The starting design was a 63-residue minibinder with two helices joined by a loop, modelled against a metal-binding protein from Phyllobacteriaceae.

Target: MTTKFDHKTTSTSFPVQVNRLPARGQTVLIELDEKNRQQLAERHDLVAVKTYHAELLAKPWKREGVRVSGTLTAEIEQTCVVTLEPMTSRIETEVSGIFIPEGSRIGRYDIEGGEIVVEAEGEDIPETFTGDSVNVAQLVEEFFALEIDPYPRKPGASVPEPATEEVAEEEGAGPLYEQLKKLQNRH

Starting binder: SLEEEVEEAIRIIIAELIKEMPAIIQRRRRNGLTITPAFLIRLIRKYLKKLEKRLEELAKAVQ

A model of the two together, with the target as the first chain:
């Protein structure tokens, strides 16, 4: 199947104009260039982002909103928190979001004075946007960030410890990455 | 029992969330982003998927 995209970008920012979206929507391809991959790696504390590819569809949602859906695939490089050896991880995830203009109440549900109800299998909670566009690349980066394991361990290098050893650490000290160099000598 | 295994699975996933959440939130704030309801739901869904997978494995072992 040959897929053509209405828009292509190499950046982590791509606004889509909401007020003129066709009913079938618009498709966006994101493939980050080297500069943007380096900046992305720095802001997420990664050694590298080797690839970053997203395919999105932005469609009108209700009267004034937008639904964005698609996929993200990426390869990242992190340092294993146990062995301090480099490791490559693959991210494959679905991306989804609903956007409504700031001040709109469309798509929200009240619960005893609350703002929003989200079914377990239902739609995302709508977010607001200002102006006339939605930055779909920023949505992808949010899903990218959530897929990053904050304590990456190579398979076979770590044994998940039941609650019996939480004490060890005391370490209950902040970022484990920084502590591993003190515990192991590896060249 | 199955009940005990389900309770243990829930406990494990909650402990994982509690352990990882500070790092996830800290990185988000460092990048200039706020904690929104949409972000919280996406974060929780990550751990719910892990729990669902673990429960499916338990159901297969019983079946």

Its first helix lay along target Arg43 to Asp45, Pro150 and Tyr151, while its second met Ile125, Glu127 and the target helix carrying Glu142, Phe143 and Leu146. Every structure and outcome here was computed, and none was measured at the bench.

Step 1 was p.Arg27Glu. Binder Arg27, in the first helix, had leaned on target His44, hydrogen-bonded to its backbone and formed a salt bridge with Asp45. Predicted binding deteriorated sharply versus the starting design. No reliable placement emerged, plausibly because an acid now faced the target's Asp45.

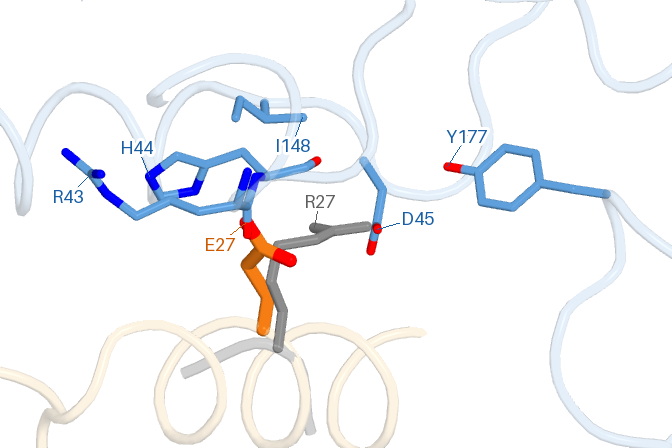
Position 27 with p.Arg27Glu near target His44 and Asp45, the old side chain gray, the new one orange and the target blue. Here and below, any dashes link polar atoms that lie close in one sampled model; a bond that most other predictions lack is treated as absent in the text.

Step 2 combined p.Ala23Glu, p.Arg45Tyr and p.Lys46Glu. Ala23 had grazed target Pro150 and Tyr151, Arg45 had brushed Glu123 and Asp124, and Lys46 had hydrogen-bonded to the Leu146 backbone. The binder ended up with far worse predicted binding. Its position was uncertain. Adding acids and removing bases probably suited this acidic surface poorly.

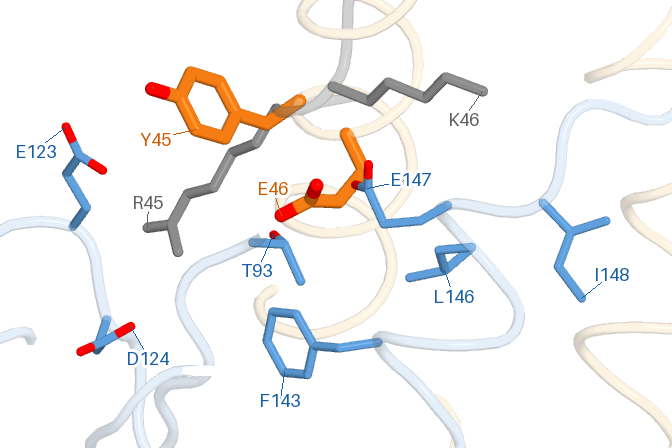
The swaps p.Arg45Tyr and p.Lys46Glu near target Glu123, Asp124, Leu146 and Glu147.

Step 3 introduced p.Arg28Asn, where the first-helix arginine had formed a salt bridge with target Glu142. The modelled complex was much weaker. Asn28 only skimmed target Ala145, so losing the arginine's charge and reach may have been the cost.

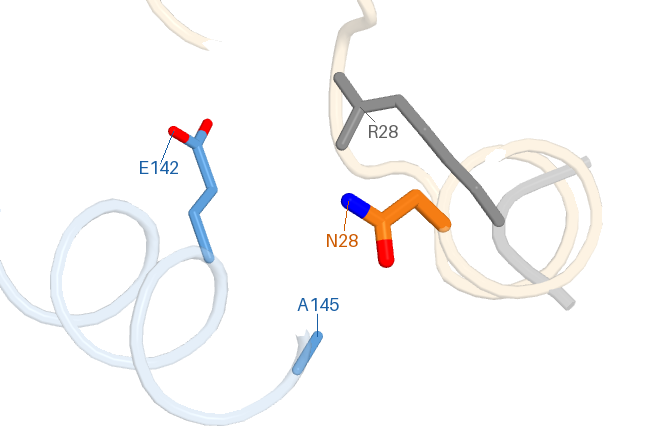
The swap p.Arg28Asn beside target Glu142 and Ala145.

Step 4 brought p.Lys19Met, p.Asn31Glu and p.Ala38Leu. Lys19 had rested on target Tyr151 near the like-charged Arg153, Asn31 had contacted Arg43 and hydrogen-bonded to its backbone, and Ala38 had touched Glu127. By the prediction, these probably left the binder holding less tightly. Met19 and Leu38 kept the old packing partners and Glu31 hydrogen-bonded to target His44, but the binder shifted and its Arg27 stopped packing there. No single cause stood out.

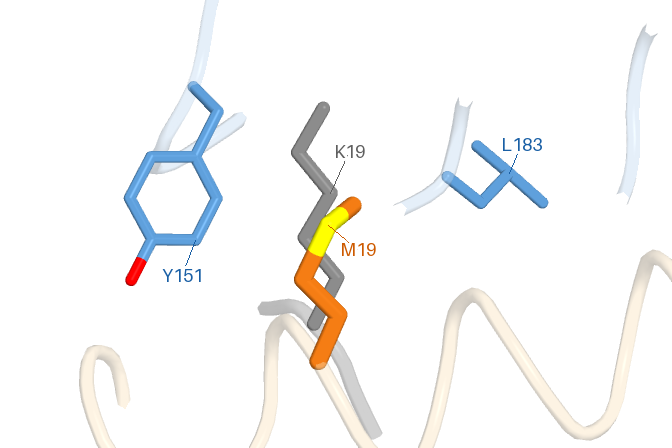
The swap p.Lys19Met with target Tyr151 and Leu183.

Step 5 tried p.Arg45Glu alone, at a second-helix position only lightly touching target Glu123 and Asp124. The computed verdict was strongly destabilizing for binding. The new glutamate sat close to target Glu123, suggesting that charge mattered even where direct contact was slight.

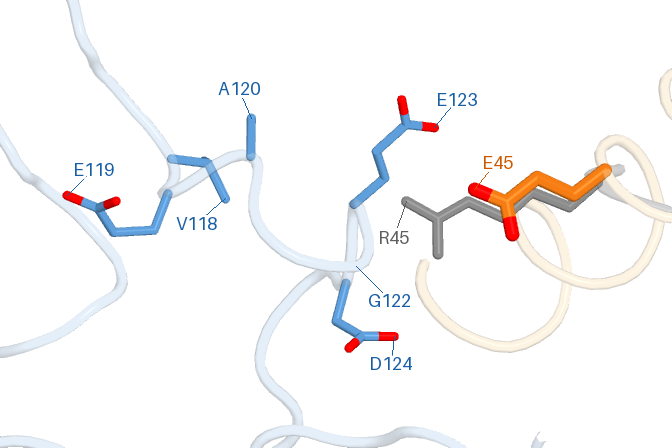
The swap p.Arg45Glu beside target Glu123 and Asp124.

Step 6 grouped p.Asn31Ser, p.Leu33Ile and p.Leu43Met. Asn31 had engaged target Arg43, Leu33 in the loop had grazed Gln138, and Leu43 had rested on Leu146. With these swaps, the modelled binder held the target far less firmly. Ile33 and Met43 kept their partners, but Ser31 made no lasting contact, and binder Arg27 lost its His44 packing and Asp45 salt bridge. That end of the first helix had apparently loosened.

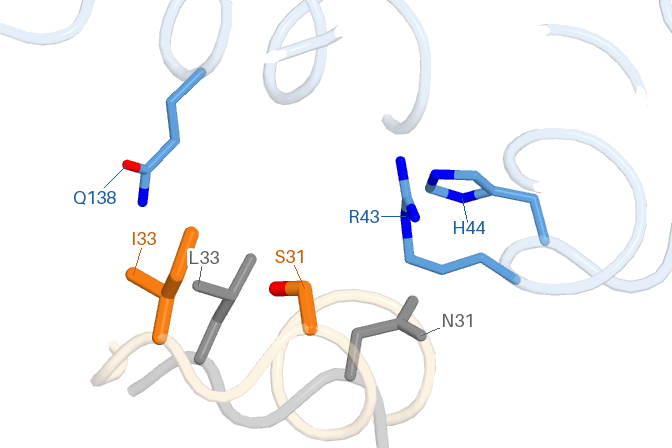
The swaps p.Asn31Ser and p.Leu33Ile with target Arg43, His44 and Gln138.

Step 7 was p.Arg42Met. This second-helix arginine had formed salt bridges with target Glu127 and Glu142, hydrogen-bonded to the Ser96 backbone and lain against Phe143 and Leu146. Predicted binding fell steeply. The model found no convincing arrangement. Methionine offers a long nonpolar chain but no charge, so packing alone seemed insufficient.

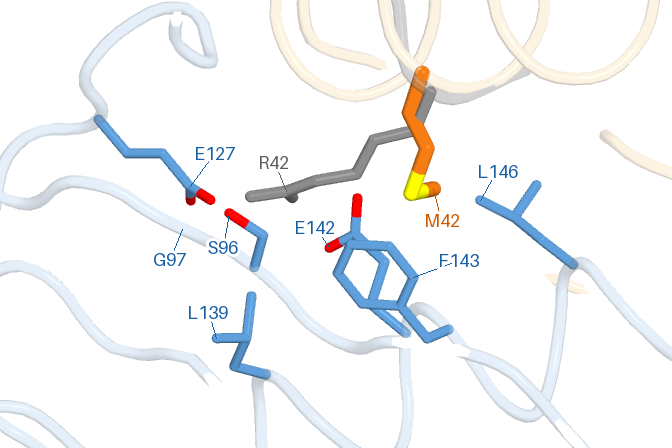
The swap p.Arg42Met among target Ser96, Glu127, Glu142, Phe143 and Leu146.

Step 8 made p.Ala38Met, in the second helix where alanine had touched target Glu127. The binder ended up with better predicted binding, and this variant became the current lead. Met38 still lay against Glu127, perhaps covering it more fully. Binder Ile24 gained target Pro150, and Asn31 hydrogen-bonded to Asp45. Binder Arg27 now packed against Asp45 but lost that salt bridge and its His44 hydrogen bond. Arg28 lost its bridge to target Glu142, so that pairing alone may not explain step 3.

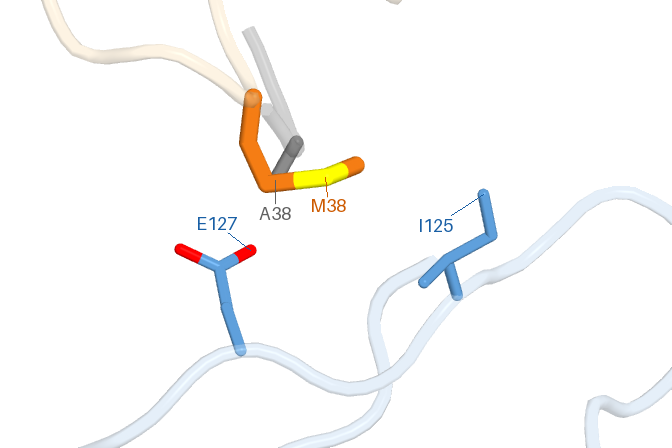
The swap p.Ala38Met beside target Ile125 and Glu127.

Step 9 introduced p.Arg30Glu, p.Met38Trp and p.Leu43Ile. Arg30 had paired with target Asp45, Met38 had covered Glu127, and Leu43 had contacted Leu146. The predicted complex was much weaker than the current lead's. No dependable binding mode appeared. Repulsion from target Asp45 or tryptophan's bulk could have been responsible.

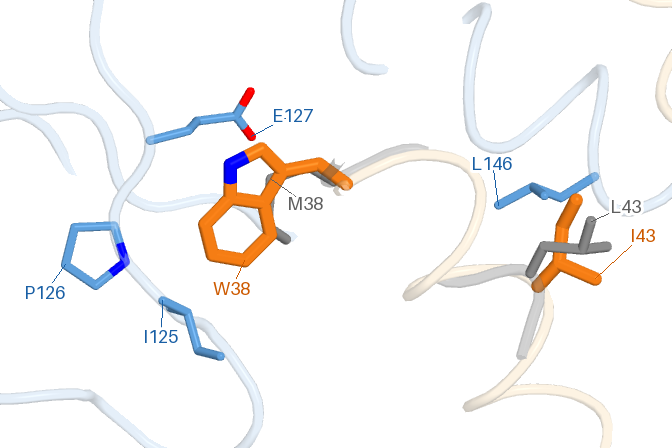
The swaps p.Met38Trp and p.Leu43Ile near target Ile125, Glu127 and Leu146.

Step 10 combined p.Ala15Glu and p.Leu17Phe in the first helix with p.Leu40Lys in the second. None of the old residues had consistently touched the target. The swaps probably left the binder gripping more tightly, the model indicated, and all were carried forward. Glu15 reached target Gln184 and Phe17 met Leu180, while Lys40 made no stable contact. Binder Ala23 gained target Pro150, and Met38 gained Ile125. The broader interface may have helped, though no swap could be credited alone.

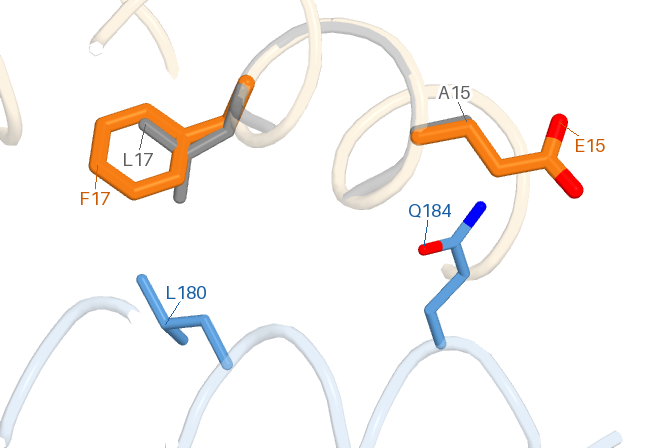
The swaps p.Ala15Glu and p.Leu17Phe with target Leu180 and Gln184.

Step 11 applied p.Pro22Phe, p.Ile25Ser and p.Leu33Asp. Pro22 had rested on target Tyr177 and Ile25 on Gly172, while Leu33 had brushed Arg43 and His44. The computed verdict was destabilizing for binding. Asp33 formed a salt bridge with target Arg43, but Phe22 and Ser25 found no regular partners, and the binder shifted, its Glu20 leaving target Tyr151. The new charge pair seemingly did not offset the other changes.

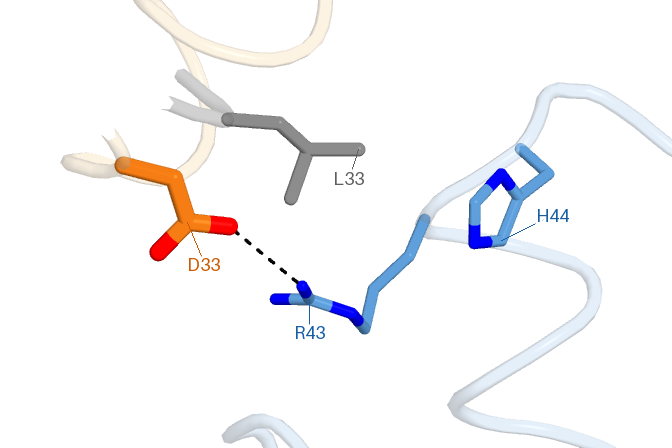
The swap p.Leu33Asp beside target Arg43 and His44.

Step 12 tested p.Arg42Gln, where arginine still bridged target Glu127 and Glu142 and lay on Phe143 and Leu146. With this swap, the binder was predicted to hold far less firmly. It could not be placed with confidence. Glutamine can hydrogen-bond but, like methionine, is neutral, pointing again to a need for arginine's charged tip.

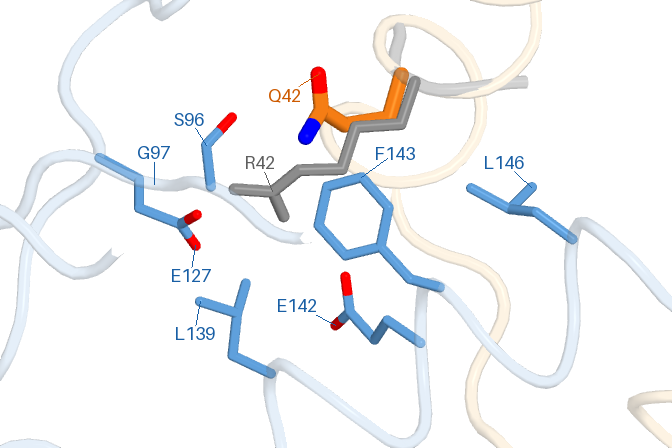
The swap p.Arg42Gln among target Glu127, Glu142, Phe143 and Leu146.

Step 13 joined p.Arg29Gly, p.Asn31Leu and p.Lys46Asn. Arg29 had skimmed target Glu171 and Gly172, Asn31 had hydrogen-bonded to Asp45 and the Arg43 backbone, and Lys46 to the Leu146 backbone. Predicted binding deteriorated greatly versus the current lead. The docking was unresolved. Leucine's side chain cannot hydrogen-bond, glycine tends to loosen helices, and positive charge was lost; any of these might have contributed.

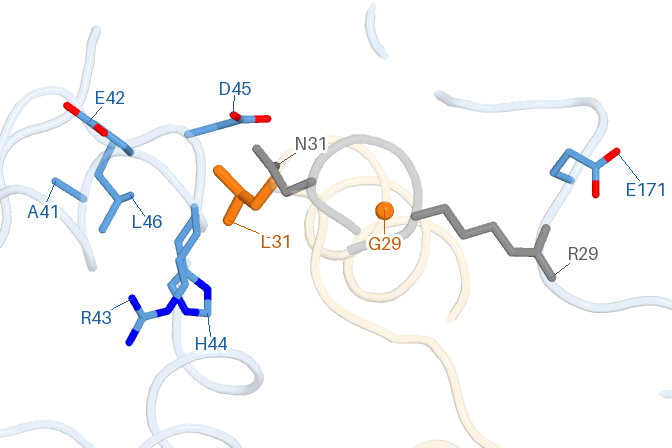
The swaps p.Asn31Leu and p.Arg29Gly near target Arg43, Asp45 and Glu171.

Step 14 comprised p.Pro22Val, p.Pro37Leu and p.Lys49Arg. Pro22 had contacted target Tyr177, Pro37 had lacked a stable partner, and Lys49 had paired with Glu123. The binder ended up binding better in the prediction, making this the current lead. Val22 made no persistent contact, Leu37 grazed target Ile116, and Arg49 lay on Ala120, hydrogen-bonding to its backbone. The binder shifted: its Lys19 left target Tyr151 and Arg153, its Ile41 and Ile44 gained Val118, and its Phe39 gained Ala145. Better seating of the second helix was a plausible joint effect.

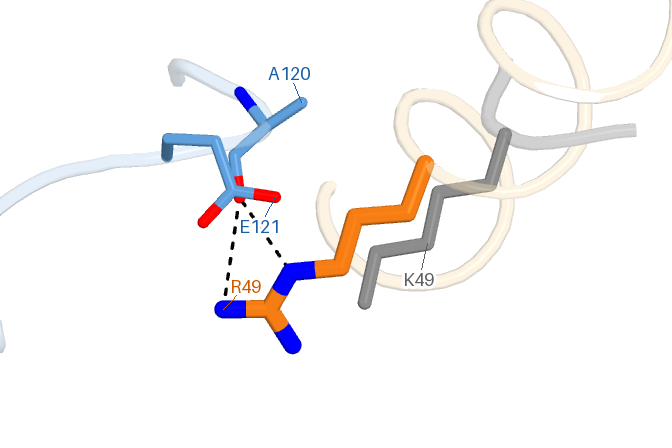
The swap p.Lys49Arg beside target Ala120 and Glu121.

Step 15 introduced p.Ile12Lys, p.Arg27Tyr and p.Lys46Tyr. Ile12 had rested on target Pro175 and Leu176. Arg27 had contacted Asp45 and Ile148 and hydrogen-bonded to the Ala145 backbone, while Lys46 had touched Leu146 and paired with Glu147. The modelled complex was far weaker. No trustworthy orientation remained, perhaps because charge entered a nonpolar patch while leaving positions beside target acids.

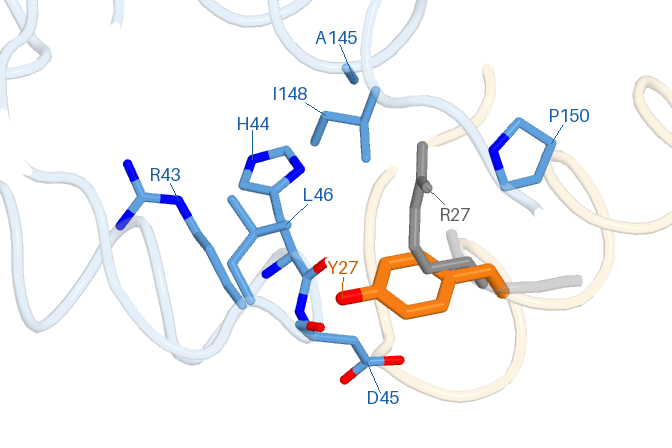
The swap p.Arg27Tyr near target Asp45, Ala145 and Ile148.

Step 16 brought p.Ala23Leu, p.Asn31Asp and p.Ile41Tyr. Ala23 had lain against target Pro150 and Tyr151, Asn31 had touched Arg43 and hydrogen-bonded to Asp45, and Ile41 had nestled among Ile116, Val118 and Ile125. According to the model, these probably left the binder attached less tightly. Leu23 kept its partners, but Tyr41 lost target Ile116 and Asp31 sat near Asp45. Trading a hydrogen bond for repulsion was one likely contributor.

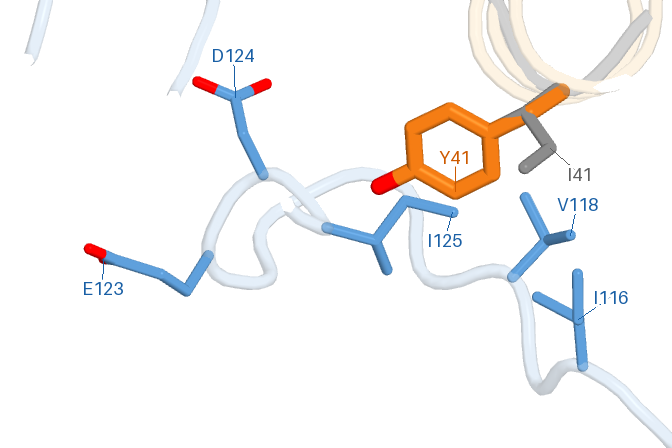
The swap p.Ile41Tyr among target Ile116, Val118 and Ile125.

Step 17 combined p.Glu5Ser, p.Arg42Gly and p.Arg54Asp. Glu5 had contacted target Gln179 and Leu183 and paired with Arg186, Arg42 had bridged Glu127 and Glu142, and Arg54 had brushed Leu176. The computed verdict was strongly destabilizing for binding. The binder had no well-defined position. Given the earlier single swaps, losing its Arg42 could have sufficed.

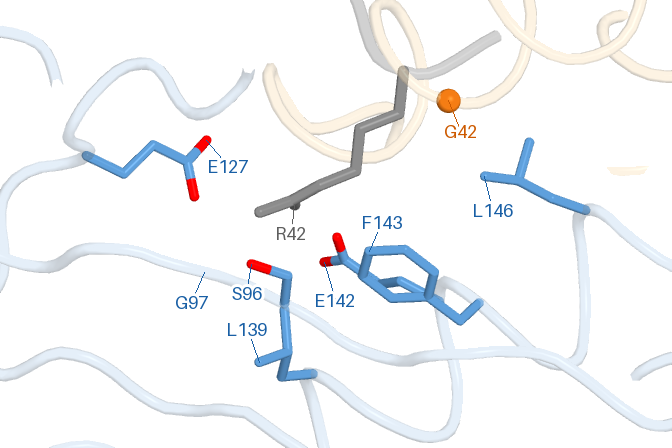
The swap p.Arg42Gly among target Glu127, Glu142, Phe143 and Leu146.

The best design was the lead from step 14, carrying p.Ala15Glu, p.Leu17Phe, p.Pro22Val, p.Pro37Leu, p.Ala38Met, p.Leu40Lys and p.Lys49Arg. Its predicted binding was far better than the start's, with a confidently modelled interface, although the contacts gained by binder Glu15 and Phe17 no longer featured.

Final binder: SLEEEVEEAIRIIIEEFIKEMVAIIQRRRRNGLTITLMFKIRLIRKYLRKLEKRLEELAKAVQ

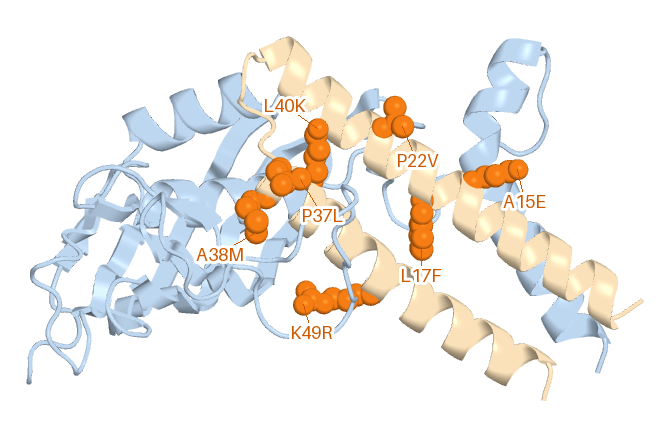
The final complex, with the target pale blue, the binder pale orange and the side chains changed from the start as orange spheres.

The predictions favored long, positively charged side chains facing this target's acids. Single swaps supported binder Arg42 between target Glu127 and Glu142, Arg27 beside Asp45, and Arg45 by Glu123 and Asp124. They also favored keeping binder Arg28 and placing methionine at 38, over target Ile125 and Glu127.

Less directly, they favored neutral, hydrogen-bonding Asn31 and basic Arg30 near target Asp45, Lys46 by Glu147, and Arg49 at the Ala120 backbone. Nonpolar binder residues supplied much of the packing: Phe39 and Leu43 on target Leu146, Ile41, Ile44 and Leu48 around Val118, Ala23 and Ile24 on Pro150, and Ile12 and Ile13 on Leu176. Binder Glu5 complemented target Arg186. The changes to avoid, as modelled, were neutral replacements for binder Arg42 and acids at 27 or 45, and more tentatively acids at 30, 31 or 46.